Q: The target is a periplasmic heavy metal sensor from a Prevotellaceae bacterium.

Target sequence: MSMKTYKRLNWLQRATCAIVIMVAAMAGMYAQPKGERFSPEQFRVHLEGYISHEAGLTASEGKAFFPLFHEMKEKQHKLQDKIFRLKRNGPASNASDKDFATAVLNIKSLEVKKAELEEQYYKKMCKAIPARKVYLAMKAEDRFHRKMLRDFKRRGSRK

Starting binder: MTKDEAIEKGKELLAEVQAELKELTSDSERANHYRDAVEYLSQQIQFLSLDMLEDAIEILEKARSDVRAEQ

The predicted pose of the binder on its target:
Amino acid sequence: MSMKTYKRLNWLQRATCAIVIMVAAMAGMYAQPKGERFSPEQFRVHLEGYISHEAGLTASEGKAFFPLFHEMKEKQHKLQDKIFRLKRNGPASNASDKDFATAVLNIKSLEVKKAELEEQYYKKMCKAIPARKVYLAMKAEDRFHRKMLRDFKRRGSRK
Amino acid sequence: MTKDEAIEKGKELLAEVQAELKELTSDSERANHYRDAVEYLSQQIQFLSLDMLEDAIEILEKARSDVRAEQ
């Protein structure tokens, strides 16, 4: 889904859509019709529903938390893309020692920026909702990715 | 495999399978699982779920192999 589509929706419309989709996605998870596929939107809805349930987020807290969460992930992903490109497009084998030093330090600088960005967003999250719930949401995200992996492996094993 | 290596391998694998997916017309259970494995890996990269990448790659490679054996 393009960023243009996301930016056109106001916060109220996005919150309403997320709630409706979350309820529908939970029902779809229990009733998995043949041929149903992942989509970026379904993945997002399932992620938000899982985190909200596990961290005990109210609707208001979710409206405050999830925009920060997704904004952080987007910016981190862009930084990771830059790191990836620098590693693929490294200096020629006959480049100067200074060129290699520059390449190494540019990559490491981006890694630092990525970590600093994460800290900045978690500080904002802790101001937006109770820090206990931010901590629980952080752990719930990890559990969600692991749960989705286990469920996916189980689907493949059913042959 | 390091997390950086997993990202690189995951992105390379996604690029490799793109042409195969365009030519894949089967609606078999294996073909659909292959398509879903591609989307799962894409999502793990999007969310930087780095601990999941090695397993996501393995699942996609197996799904790819299973579809090739079917065709």

All structures and binding effects here are computed and would need experiments to confirm them.

The first design is Glu39Asp+Gln44Ser. Binder Glu39 rests against target Phe38 and Pro40, and binder Gln44 hydrogen-bonds to target His145. What happens?

A: The design is far less likely to bind, by the model, and has no reliable pose. Both side chains get shorter and may lose their reach, but the pair cannot show which matters.

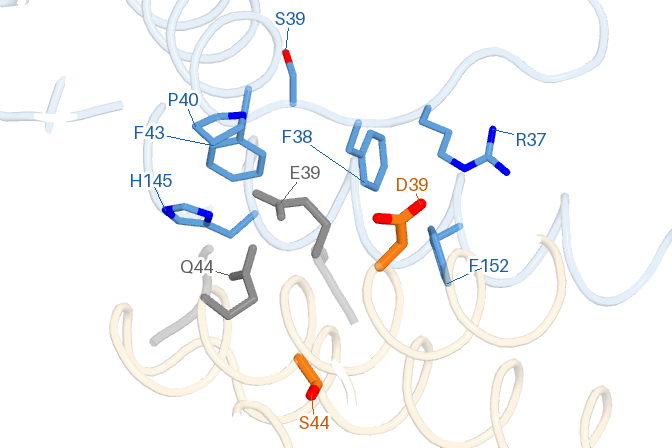
Glu39Asp+Gln44Ser laid onto the baseline pose near target Phe38, Pro40 and His145, with old side chains gray, new ones orange and target residues blue. Dashes in these pictures mark polar contacts in a single prediction; the text goes by what most predictions agree on, which may be fewer bonds.

Q: What about Arg30Lys, where the binder's arginine has no steady target contact?

A: The computed effect is neutral. Lysine keeps the charge and finds no lasting partner either.

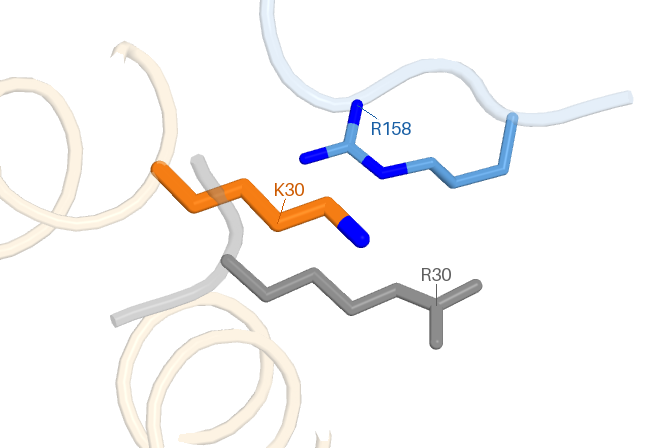
Arg30Lys, with target Arg158.

Q: In Asp36Tyr+Phe47Leu, binder Asp36 touches target Arg37 and Phe152 and forms a salt bridge with Arg155. Binder Phe47 sits against target Phe43, Leu47, Phe69, Lys73 and His145. How does this pair fare?

A: It is computed to be strongly unfavorable, with no dependable pose. Losing an acid between two arginines could be costly, as could shrinking a well-packed ring.

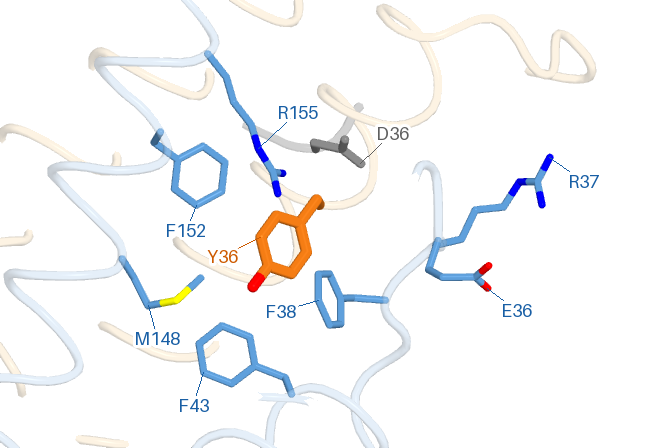
Asp36Tyr, with target Arg37, Phe152 and Arg155.

Q: And Phe47Leu alone, at that same largely hydrophobic patch?

A: The design is about as likely to bind as the baseline, by the model. Leucine still meets target Phe43, Lys73 and His145 and keeps the backbone hydrogen bond to Lys73. The ring seems dispensable, which casts suspicion on Asp36Tyr, though that substitution is never tested alone.

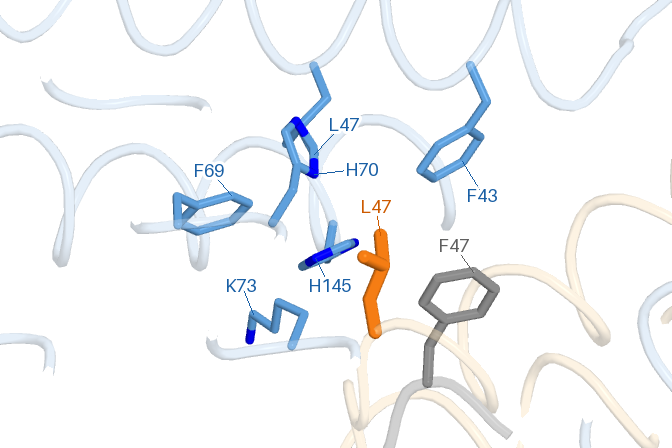
Phe47Leu, with target Phe43, Leu47, Phe69, Lys73 and His145.

Q: Binder Arg35 lies against target Arg37, putting like charges together. What does Arg35Val do?

A: It is computed to be unfavorable. The pose shifts, valine meets target Trp11 and Arg14, and binder Asp36 stops packing against target Arg37. The long side chain may have helped seat the helix despite its charge.

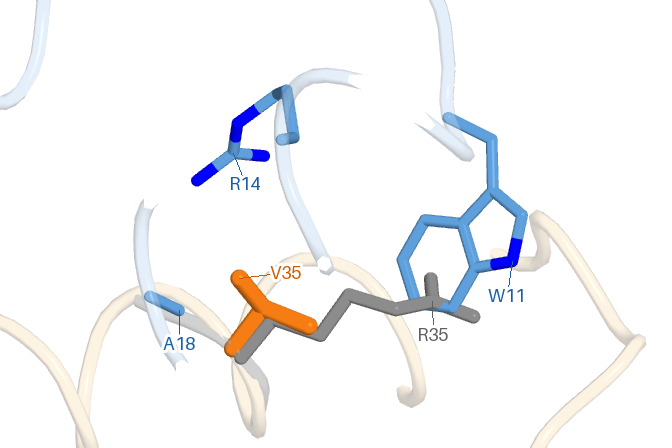
Arg35Val, with the old binder laid onto the new pose near target Trp11 and Arg14.

Q: Ser49, in a binder loop, touches and hydrogen-bonds to target His145. How does Ser49Asp come out?

A: By the model, the design is less likely to bind, and its placement is uncertain. A charged carboxylate may fit poorly where a small, neutral hydroxyl sat.

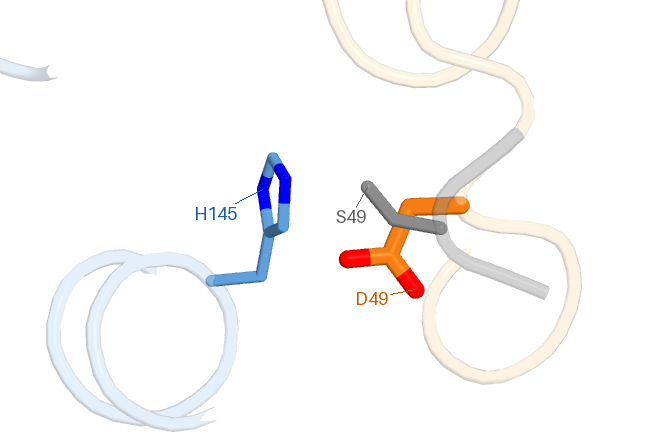
Ser49Asp, with target His145.

Q: What about Gln44Ser by itself, at the binder glutamine that hydrogen-bonds to target His145?

A: This is computed to be highly unfavorable, and no trustworthy pose emerges. Serine is probably too short to reach the histidine. This substitution alone could account for the first design's result.

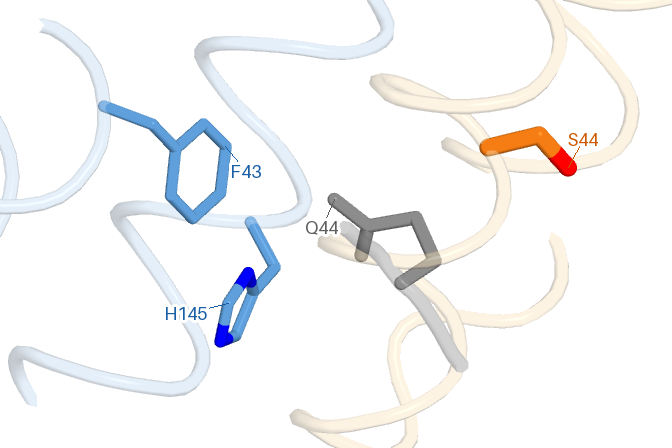
Gln44Ser laid onto the baseline pose, with target Phe43 and His145.

Q: Next is Gln46Thr+Phe47Tyr. Binder Gln46 only grazes target Lys73 and His77, while binder Phe47 occupies the patch around target Phe43. What is the result?

A: The pair is computed to be roughly neutral. Threonine brushes target His77. Tyrosine keeps most of the ring's contacts, trading packing against target Lys73 for His70, so the patch seems to have room for a hydroxyl.

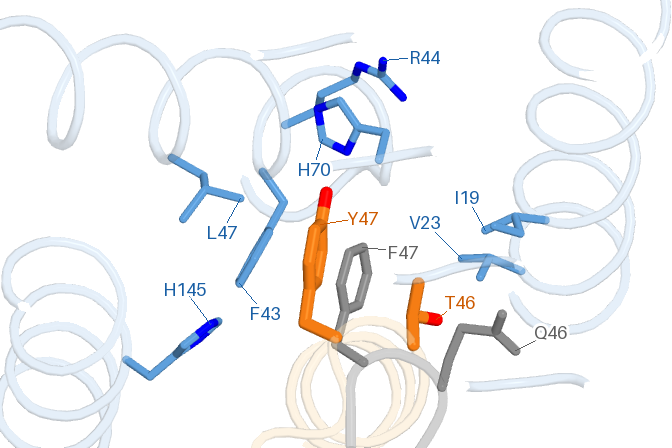
Gln46Thr+Phe47Tyr, with target Phe43, Leu47, His70 and His145.

Q: How does Glu39Asp do alone, given the glutamate's contacts with target Phe38 and Pro40?

A: The modelled likelihood of binding hardly moves. Aspartate keeps Phe38 and loses Pro40, suggesting that the proline contact matters little.

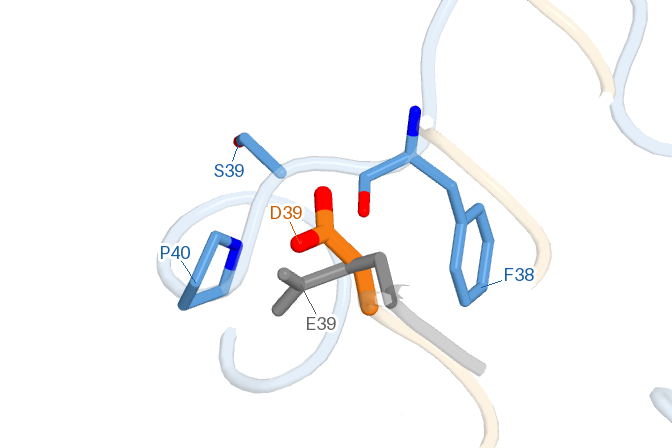
Glu39Asp, with target Phe38 and Pro40.

Q: What does Gln44Glu do at the binder's hydrogen bond to target His145?

A: The design is more likely to bind, by the model, and becomes the baseline. Glutamate keeps the bond and also packs against the histidine, although binder Tyr40 loses its bond to that residue's backbone. Glutamate has the reach that serine lacks, and its carboxylate may be a better acceptor than the amide.

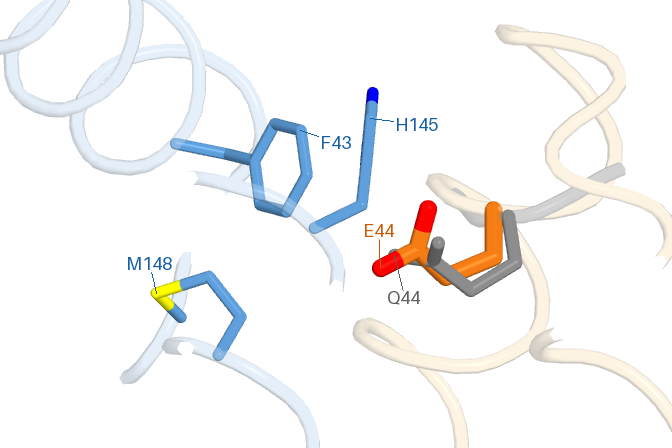
Gln44Glu, with target Phe43, His145 and Met148.

Q: In this baseline, binder Gln46 rests on target His77. What follows from Gln46Tyr?

A: It is computed to be strongly unfavorable. The pose moves, with tyrosine against target Phe43 and Leu47 and a backbone hydrogen bond to His77. Binder Ile7 loses target Gln80, and binder Asp36 loses its bond to the backbone of target Phe38. Since the smaller threonine was tolerated in an earlier pair, the ring's bulk may be what displaces the binder.

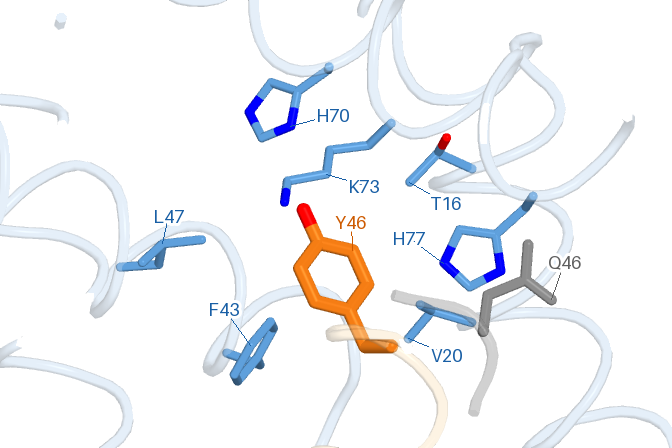
Gln46Tyr, with target Phe43, Leu47 and His77.

Q: Ile7, in the binder's first helix, contacts target Gln80. What about Ile7Leu?

A: The substitution is computed to be favorable and is carried forward. Leucine still touches Gln80, and binder Lys11 gains packing against target Phe84. Leucine suits helices better than isoleucine does and may settle this one against the target.

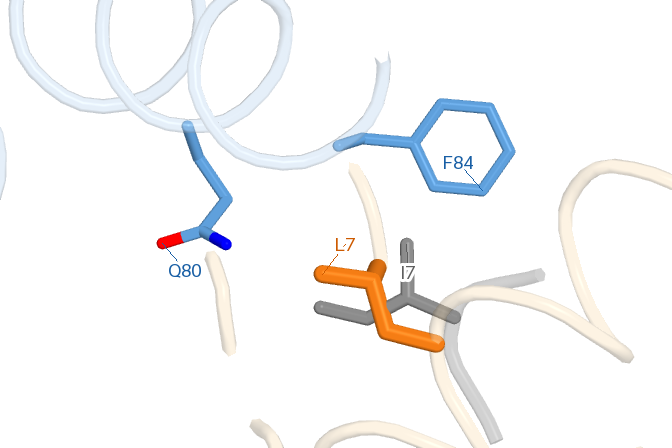
Ile7Leu, with target Gln80 and Phe84.

Q: Glu12Asp+Glu23Lys changes two residues in that helix, neither now in steady contact with the target. Does it matter?

A: By the model, this design is more likely to bind, so both substitutions join the baseline. Asp12 only skims target Phe84 and Arg88, and Lys23 has no stable partner. The pose shifts, and binder His33 gains hydrogen bonds to the backbone of target Phe152 and Gly156, while the first helix loses salt bridges to target Asp81 and Lys87. The substituted residues' own contacts do not explain the gain, and neither can be credited alone.

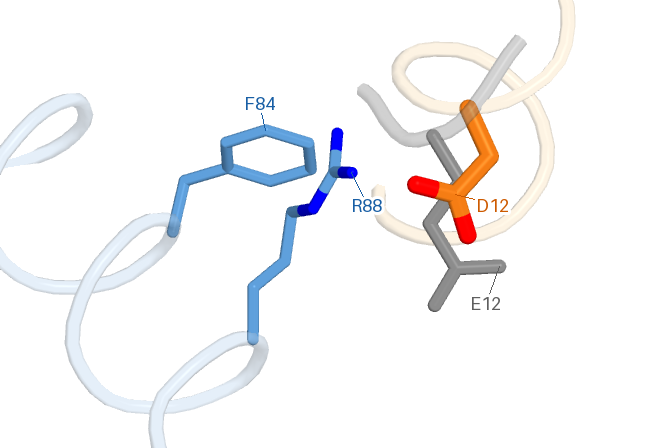
Glu12Asp, with the old binder laid onto the new pose near target Phe84 and Arg88.

Q: Now consider Arg30Lys+His33Asn. Binder Arg30 lightly touches target Gly156 and Lys159. Binder His33 has those backbone bonds and packs against target Phe152, Arg155 and Gly156. What is predicted?

A: The pair is computed to make little difference. Lysine stays peripheral, and asparagine keeps only Arg155. A new salt bridge between binder Asp12 and target Arg88 may offset the losses.

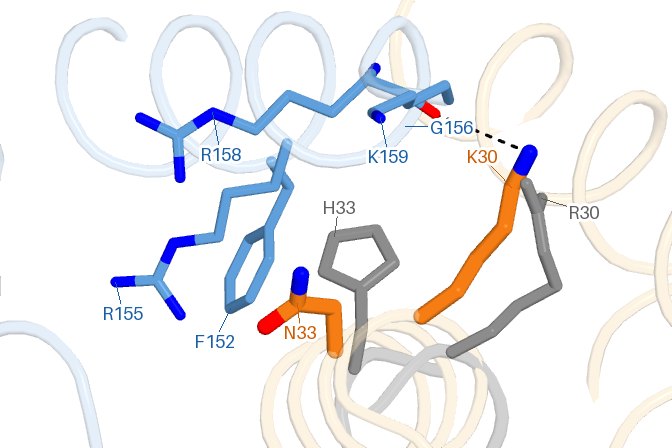
Arg30Lys+His33Asn, with target Phe152, Arg155, Gly156 and Lys159.

Q: And Arg30Lys alone, at that glancing contact with target Gly156 and Lys159?

A: Binding is about as likely as before, by the model. Lysine grazes target Gly156 and Arg158, and the Asp12 salt bridge appears again. Either basic residue seems to serve at this edge.

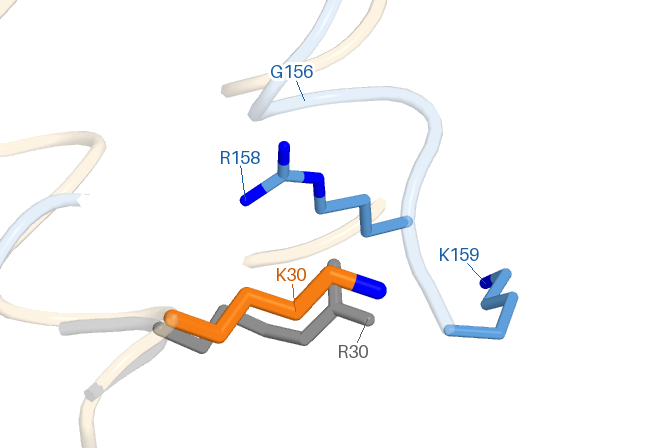
Arg30Lys, with target Gly156, Arg158 and Lys159.

Q: What about His33Asn alone, replacing the histidine bonded to the backbone of target Phe152 and Gly156?

A: It too is computed to be neutral. Asparagine touches only target Arg155, but binder Lys62 bonds to the backbone of Gly156 and binder Asp12 pairs with target Arg88. The histidine's bonds appear replaceable.

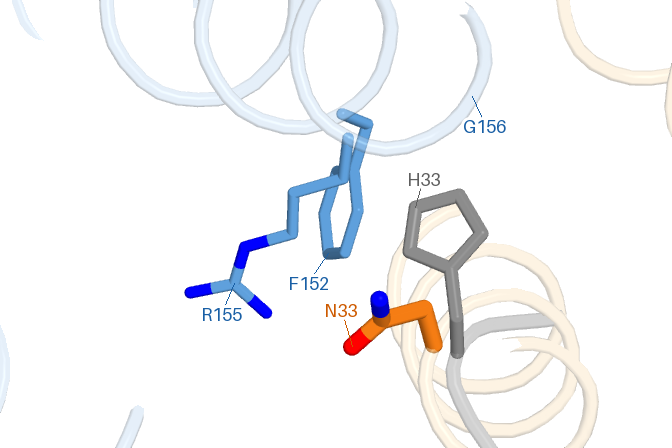
His33Asn, with target Phe152, Arg155 and Gly156.

Q: Which design is best overall?

A: The one carrying Ile7Leu+Glu12Asp+Glu23Lys+Gln44Glu. By the model, it is far more likely to bind than the starting binder, and its interface is predicted with confidence.

Final binder: MTKDEALEKGKDLLAEVQAELKKLTSDSERANHYRDAVEYLSQEIQFLSLDMLEDAIEILEKARSDVRAEQ

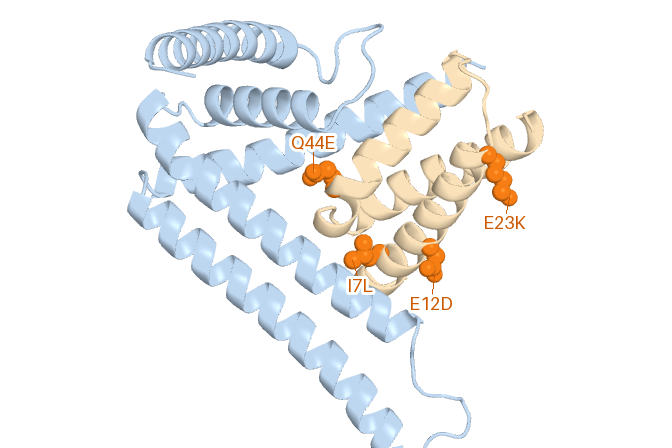
The final complex, with the target pale blue, the binder pale orange and the side chains that differ from the start as orange spheres.

Q: What does this target want from a binder?

A: The predictions favor a long polar side chain at binder position 44, preferably glutamate, facing target His145. In the final model, binder Tyr40, Leu48 and Met52 also surround that histidine, and with Ile59 they cover a largely hydrophobic surface including target Phe38, Phe43, Met148, Leu149 and Phe152. Binder acids meet the basic residues around it: Asp36 pairs with target Arg37, Asp51 with Arg146, and Asp55 and Glu58 with Lys153. Most of these positions were never varied, so their roles are inferred from the structure.

Leucine is favored at binder position 7, as is the combination of Asp12 and Lys23. In the starting design, position 47 accepts leucine or, alongside Thr46, tyrosine. Positions 30, 33 and 39 tolerate the modest changes tried.

The predictions argue against serine at binder position 44, tyrosine at 46, valine at 35, aspartate at 49 and, less certainly, tyrosine in place of Asp36.